# Side-chain substitutions in a minibinder against an ASCH domain

A protein surface rich in arginine and lysine poses a chemical problem: its flexible, charged side chains are well solvated, and a binder must compensate for the water it displaces. The target here, an ASCH domain-containing protein from Candidatus Magasanikbacteria, presented such a surface, interspersed with tyrosines and exposed backbone. All structures and statements about binding below came from computation, not experiment.

Target sequence: MEKTVMRMMRVKRQYFNAILAGTKPLEVRVGYSNIKGIKKGEHIRLECGRHYGIVEVADVRIYPTFAEMLAHEKAGQIVPDDSARALNILRSIYPKEKEDLGVYVFQFKVIKKATGN

Starting minibinder, 94 residues: NEKLKNLSFEELVELAKSKIEELRAKGISGEELSEKVLESIEGVDEFAYEIASVYILAEEKGNKKIVKRIEKAAEKDKIGELEISSEEFEKILN

Folding the sequences together gives this model.
């Protein structure tokens, strides 16, 4: 039986820790073709250095802009340590042309916690 | 300073190269290098920056397949659509 390749995301240590602790359940991306392909129920391997965890995509929500997304989502679940600046942070990462691809919110459920660091 | 926004892919490659050289000078390699490179920057597209670092490492390892994929994606402004598997990444770190 051929092994199915699980989608993987590499993230910074602080986000890795927050996601797997459950304090950052929302991941925001722009609508690149690979992002549009992520479906509710899919398992994703999160990696940081030698450590990994597994999350399930419990929900997918789509918005036309970061501002509209933040009108409906809790910024503290997206940027737990700096929620007041969430819009500015997202806009600094993604220019308007990338935002125009669509704003995707993935709600994660932790399936496998990372081994300790 | 920390105000590195809207960098082109080529600018991200130059930045990642500088950071990798810095980290290697401190004796950092392998999986630790991959983590520390990503942590070395703020205020940029972190995925594109990671791909820039993969590009450098793949070039060093002579992995022409990964190098070609990244160059093609960069030409089409589609870096954000790339997927580098865990297996592929491990091969360029070792």

Every substitution was in the binder. Each mutant was made from, and compared with, the working design, the best obtained up to that point.

## The binder's loops and central helices

The first mutant combined D to K at position 45, E to G at 81 and F to N at 89. Binder D45 had grazed target Y32, I93 and Y94, E81 had hydrogen-bonded to target S33, and F89 had rested on target R10. Predicted affinity fell, and no reliable complex emerged. Placing lysine near a basic surface may have contributed, as may either lost contact.

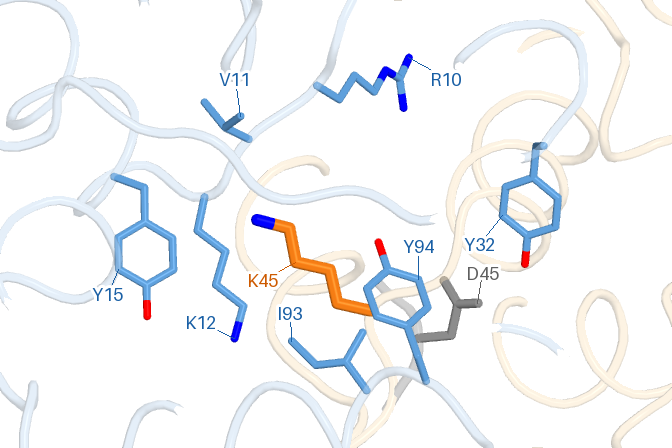
D to K at position 45 near target Y32, I93 and Y94, with the old side chain gray, the new one orange and target residues blue. Here and below, any dashes link polar atoms that lie close in one sampled model; the text goes by what most predictions agree on, which may be fewer bonds.

E to N at position 31, which lay against target G49 and R50, was paired with A to P at 48, which had no stable contact. The modelled interface improved, and this became the working design. Binder N31 kept the same neighbors, P48 brushed target Y32, and binder K5 gained a hydrogen bond to the target R91 backbone and contacts with I93 and P95. These distant gains suggested a small shift in pose.

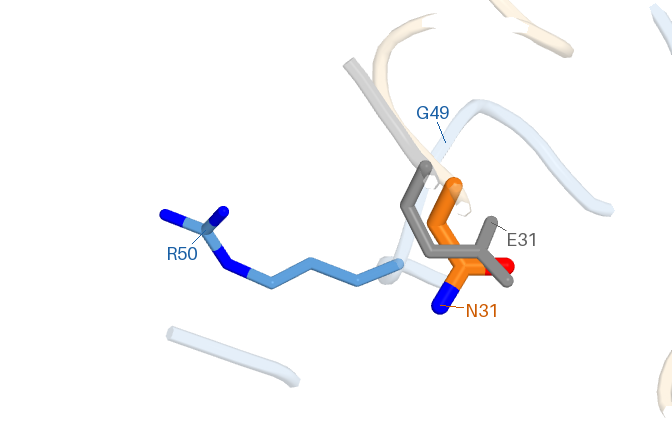
E to N at position 31, beside target G49 and R50.

Next came E to R at position 2, E to A at 35 and E to A at 46. Binder E2 had grazed target S92, while E35 and E46 had formed salt bridges with target R13 and K12, respectively. Predicted affinity dropped sharply, leaving no dependable pose. Removing so much negative charge opposite a basic site was a plausible cause.

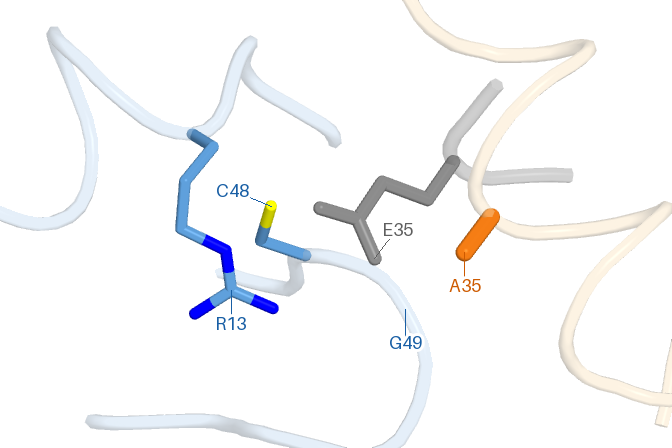
E to A at position 35, overlaid on the working design's pose, with target R13, C48 and G49.

N to K at position 31, against target G49 and R50, accompanied E to Y at 83, which had formed a salt bridge with target R7 and touched N34. This mutant ranked far worse and could not be placed with confidence. Both substitutions made the binder more positive near target arginines, which probably weakened electrostatic attraction.

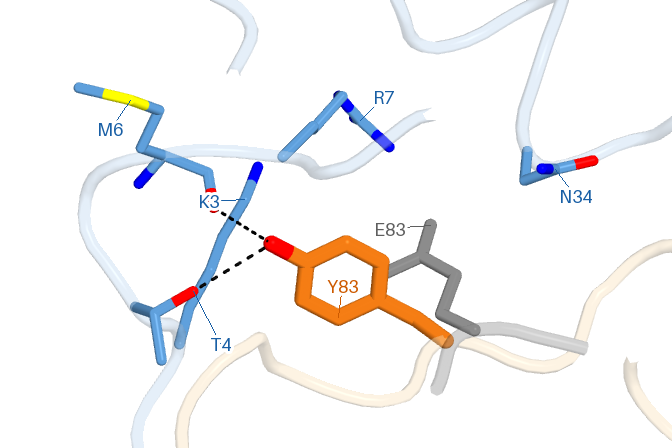
E to Y at position 83, near target R7 and N34.

N to I at position 6 and G to V at 43 altered loop residues that had only skimmed the target, at P95 and at S92 and I93, respectively. The modelled interface deteriorated severely, with no trustworthy pose. Such light contacts did not explain this, although β-branched side chains can restrict loop conformations.

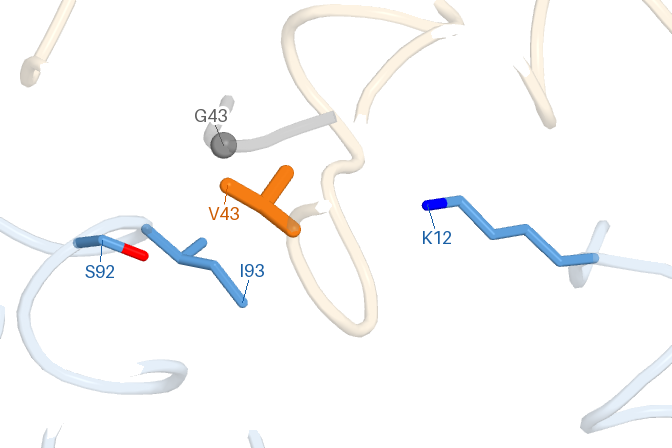
G to V at position 43, near target K12, S92 and I93.

Another mutant carried K to M at position 5, L to Y at 38 and E to D at 46. Binder K5 had bonded to the target R91 backbone, L38 had lain across target R10, V11 and K12, and E46 had paired with that lysine. By the model, binding became far less likely, and the pose was uncertain. Methionine's inability to donate a side-chain hydrogen bond, tyrosine's bulk or aspartate's shorter reach could each have mattered.

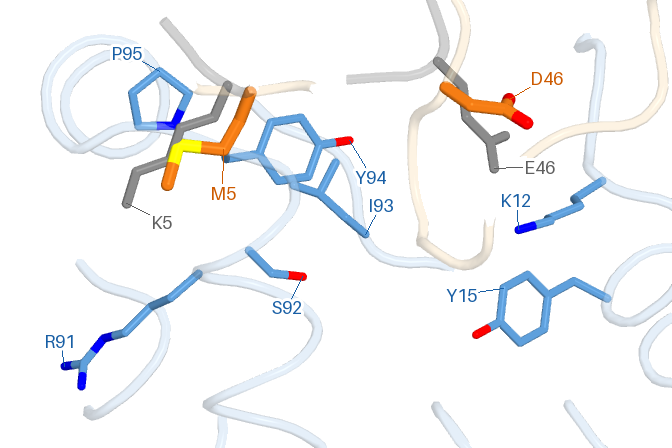
K to M at position 5 and E to D at 46, with target K12, R91 and P95.

E to P at position 35 was combined with D to L at 45 and G to S at 80. Binder E35 had paired with target R13, D45 had hydrogen-bonded to target Y32, and G80 had grazed target Y32, S33 and N34. Predicted affinity decreased greatly, and no credible complex formed. Proline probably distorted helix 2, and leucine could not replace aspartate's hydrogen bond.

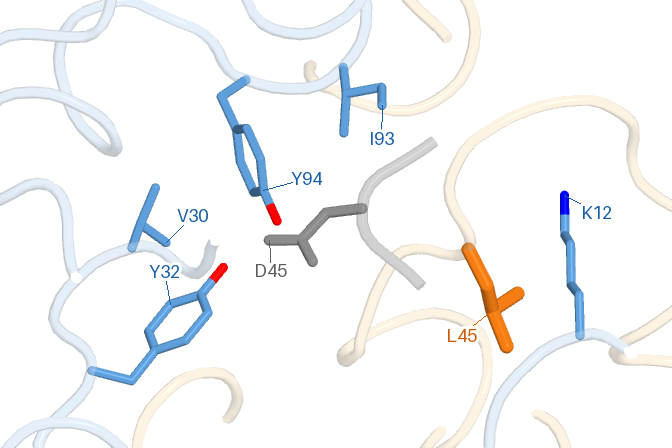
D to L at position 45, overlaid on the working design's pose, with target Y32 and Y94.

K to E at position 5, the contact with the target R91 backbone, came with P to R at 48, which had brushed target Y32. The pair ranked much worse, without a reliable pose. Glutamate cannot donate to a backbone carbonyl, and arginine may have been repelled by the basic surface.

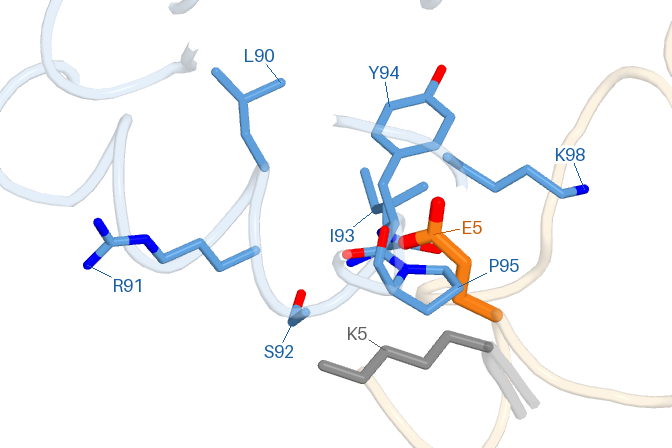
K to E at position 5, overlaid on the working design's pose, with target R91, S92 and P95.

## Around target R10, K12 and Y32

E to Q at position 39, I to V at 41 and S to R at 53 were introduced together. Binder E39 had touched target K12 and bonded to the R13 backbone, I41 had bonded to target K12 through its own backbone, and S53 had lacked a steady partner. Predicted affinity rose, and all three were carried forward. Binder Q39 and V41 preserved those bonds, while R53 sat near the like-charged target R10. Binder F47 and P48 settled against target Y32, and G80 formed a backbone-to-backbone bond with target S33. These gains apparently outweighed the loss of the salt bridge between binder E46 and target K12.

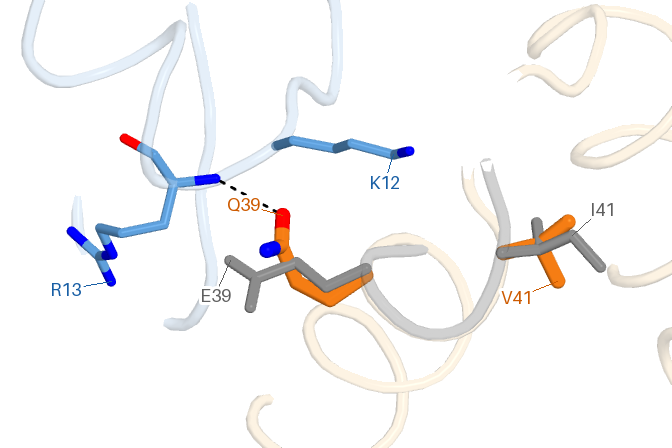
E to Q at position 39 and I to V at 41, with target K12 and R13.

E to D at position 35, E to Q at 46 and P to L at 48 followed. Binder E35 had paired with target R13, E46 had grazed target R10, K12 and R29, and P48 had rested on target Y32. The modelled interface deteriorated markedly. Binder D35 and Q46 bonded to the backbones of target G49 and R10, respectively, but the R13 salt bridge vanished, L48 scarcely reached target Y32, and binder K5 lost its hydrogen bond. The new bonds seemingly could not offset this broader loosening.

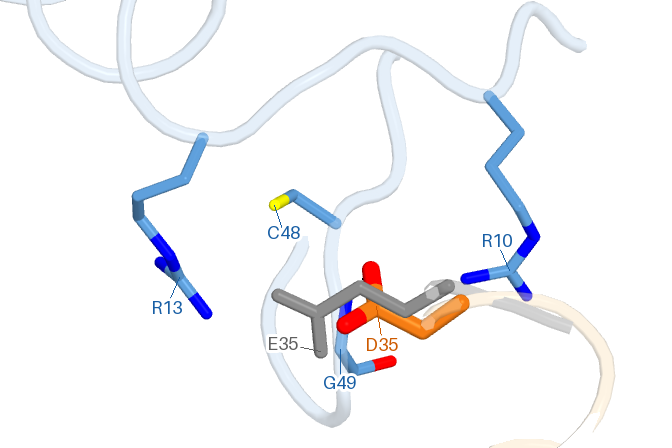
E to D at position 35, with target R10, R13, C48 and G49.

L to A at position 38, which had covered target R10, V11 and K12, was paired with E to A at 90, which had no persistent contact. Predicted affinity fell steeply, and the pose became unreliable. Lost hydrophobic packing was the likelier cause, although lost negative charge may have contributed.

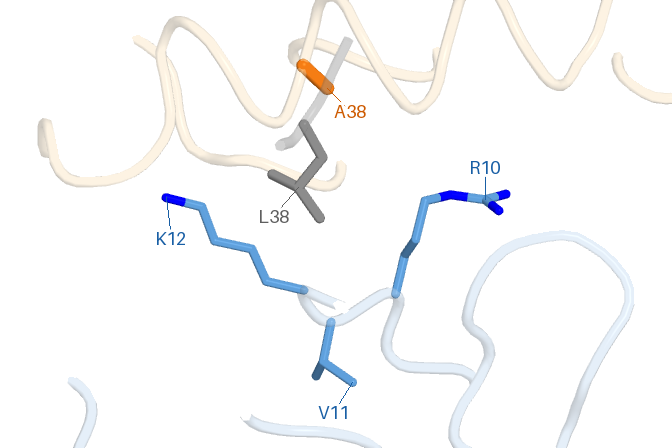
L to A at position 38, overlaid on the working design's pose, with target R10, V11 and K12.

G to N at position 43, lightly touching target K12, S92 and I93, accompanied P to M at 48, on target Y32. Predicted affinity was essentially unchanged, and neither was retained. Binder M48 still lay on target Y32, and N43 also grazed target I89. Binder N6 gained contact with target P95, while K5 lost that contact and its hydrogen bond, perhaps an even exchange.

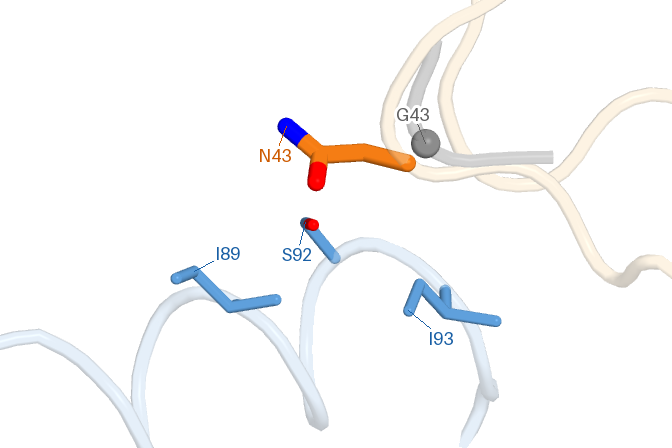
G to N at position 43, near target I89, S92 and I93.

F to N at position 47 was tested with E to Y at 81 and L to A at 93. Binder F47 had packed against target Y32 and N34, whereas E81 and L93 had only skimmed target S33 and R10, respectively. The mutant was much less likely to bind, by the model, and had no well-defined pose. Loss of the aromatic contact was the most obvious suspect.

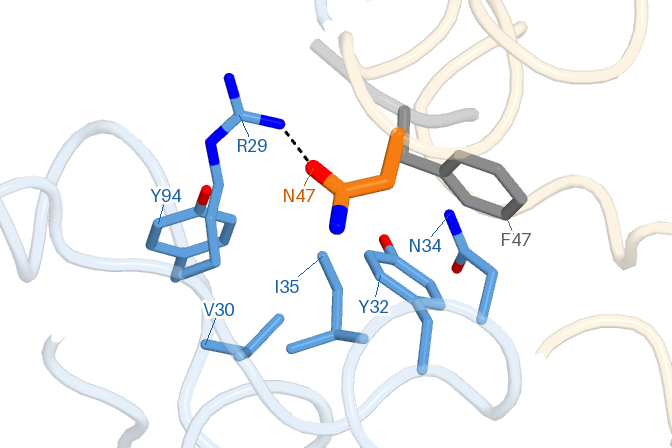
F to N at position 47, with target R29, Y32 and N34.

## The binder's N terminus, helix 2 and periphery

K to E at position 5 recurred, now with E to N at 35. The old residues had engaged the target R91 backbone and the R13 side chain, respectively. This combination ranked far worse and gave no dependable complex. The shared substitution cast suspicion on glutamate at position 5, though it was never tested alone.

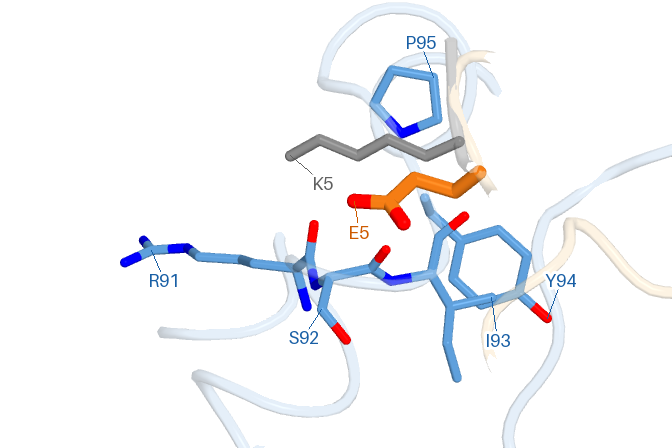
K to E at position 5, overlaid on the working design's pose, with target R91 through P95.

V to I at position 44, which grazed target I93, was joined by E to K at 59 and R to K at 69, neither in steady contact. Predicted affinity increased, and the mutant became the working design. Binder I44 still only grazed target I93, and both lysines remained unengaged, so the contacts offered no explanation.

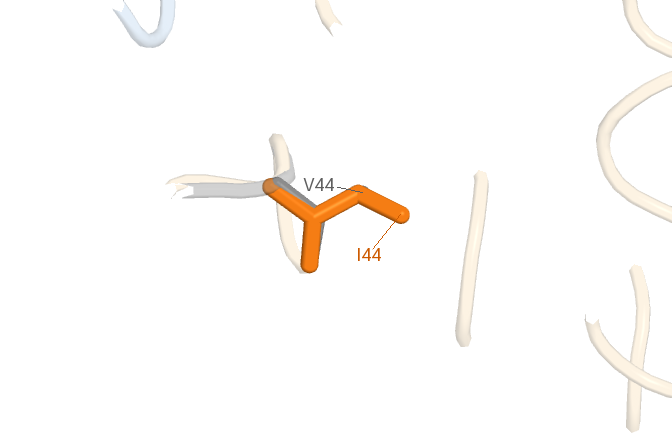
V to I at position 44, with no target residue close enough to be drawn.

L to F at position 38, on target R10, V11 and K12, was combined with V to E at 41, whose backbone bonded to target K12. Predicted affinity decreased sharply, with no convincing pose. Together with the alanine and tyrosine mutants, this suggested that position 38 suited leucine's size and shape, although glutamate might also have disturbed the loop.

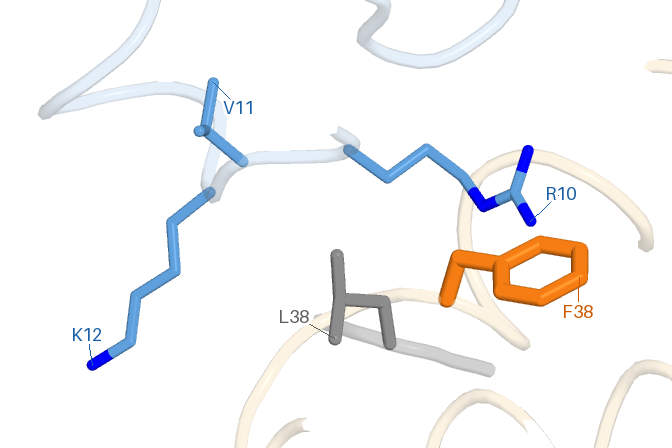
L to F at position 38, with target R10, V11 and K12.

E to H at position 2, by now without a stable contact, accompanied E to H at 35, which had paired with target R13 and touched C48 and G49. The modelled interface improved, and both were kept. Binder H35 gave up the salt bridge but retained the packing and bonded to the target G49 backbone. Binder N31 gained hydrogen bonds to that backbone and to target R10. The salt bridge was thus dispensable here. Since aspartate had also bonded to target G49, histidine's fuller packing may have mattered.

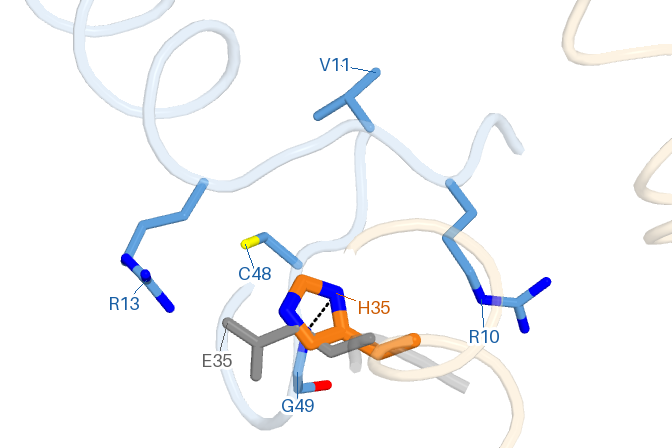
E to H at position 35, with target R10, R13, C48 and G49.

## Requirements of the site

The double-histidine mutant was the best design overall, ranking far better than the start, with a confidently predicted interface.

Final sequence: NHKLKNLSFEELVELAKSKIEELRAKGISGNELSHKVLQSVEGIDEFPYEIARVYILAKEKGNKKIVKKIEKAAEKDKIGELEISSEEFEKILN

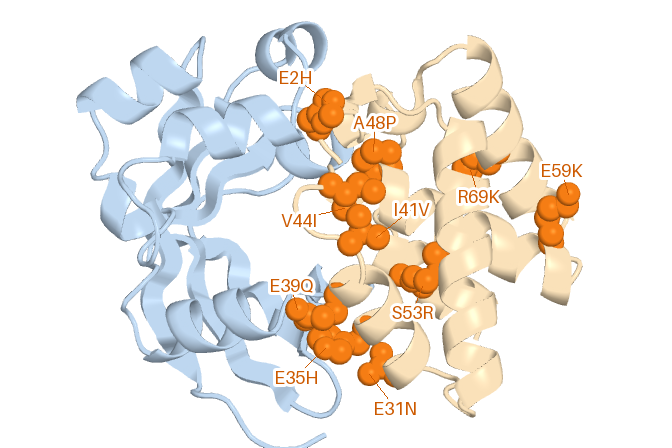
The whole final complex, with the target pale blue, the binder pale orange and side chains that differ from the start as orange spheres.

No substitution was tested alone, so individual preferences remained inferences. The predictions favored leucine at binder position 38 over target R10, V11 and K12, with phenylalanine at 47 and proline, or possibly methionine, at 48 against target Y32. They also favored hydrogen bonding to target backbone: binder K5 to R91, N31 and H35 to G49, Q39 to R13, and G80, through its main chain, to S33. Acidic residues complemented this arrangement, with binder D45 bonding to target Y32, E46 pairing with target R29, and E50 and E90 with target R10.

The predictions disfavored mutants that placed alanine or an aromatic residue at position 38, removed the ring at 47, replaced lysine at 5, put proline into helix 2, or stripped several acidic contacts at once. Individual salt bridges could be given up when packing and backbone hydrogen bonds took their place.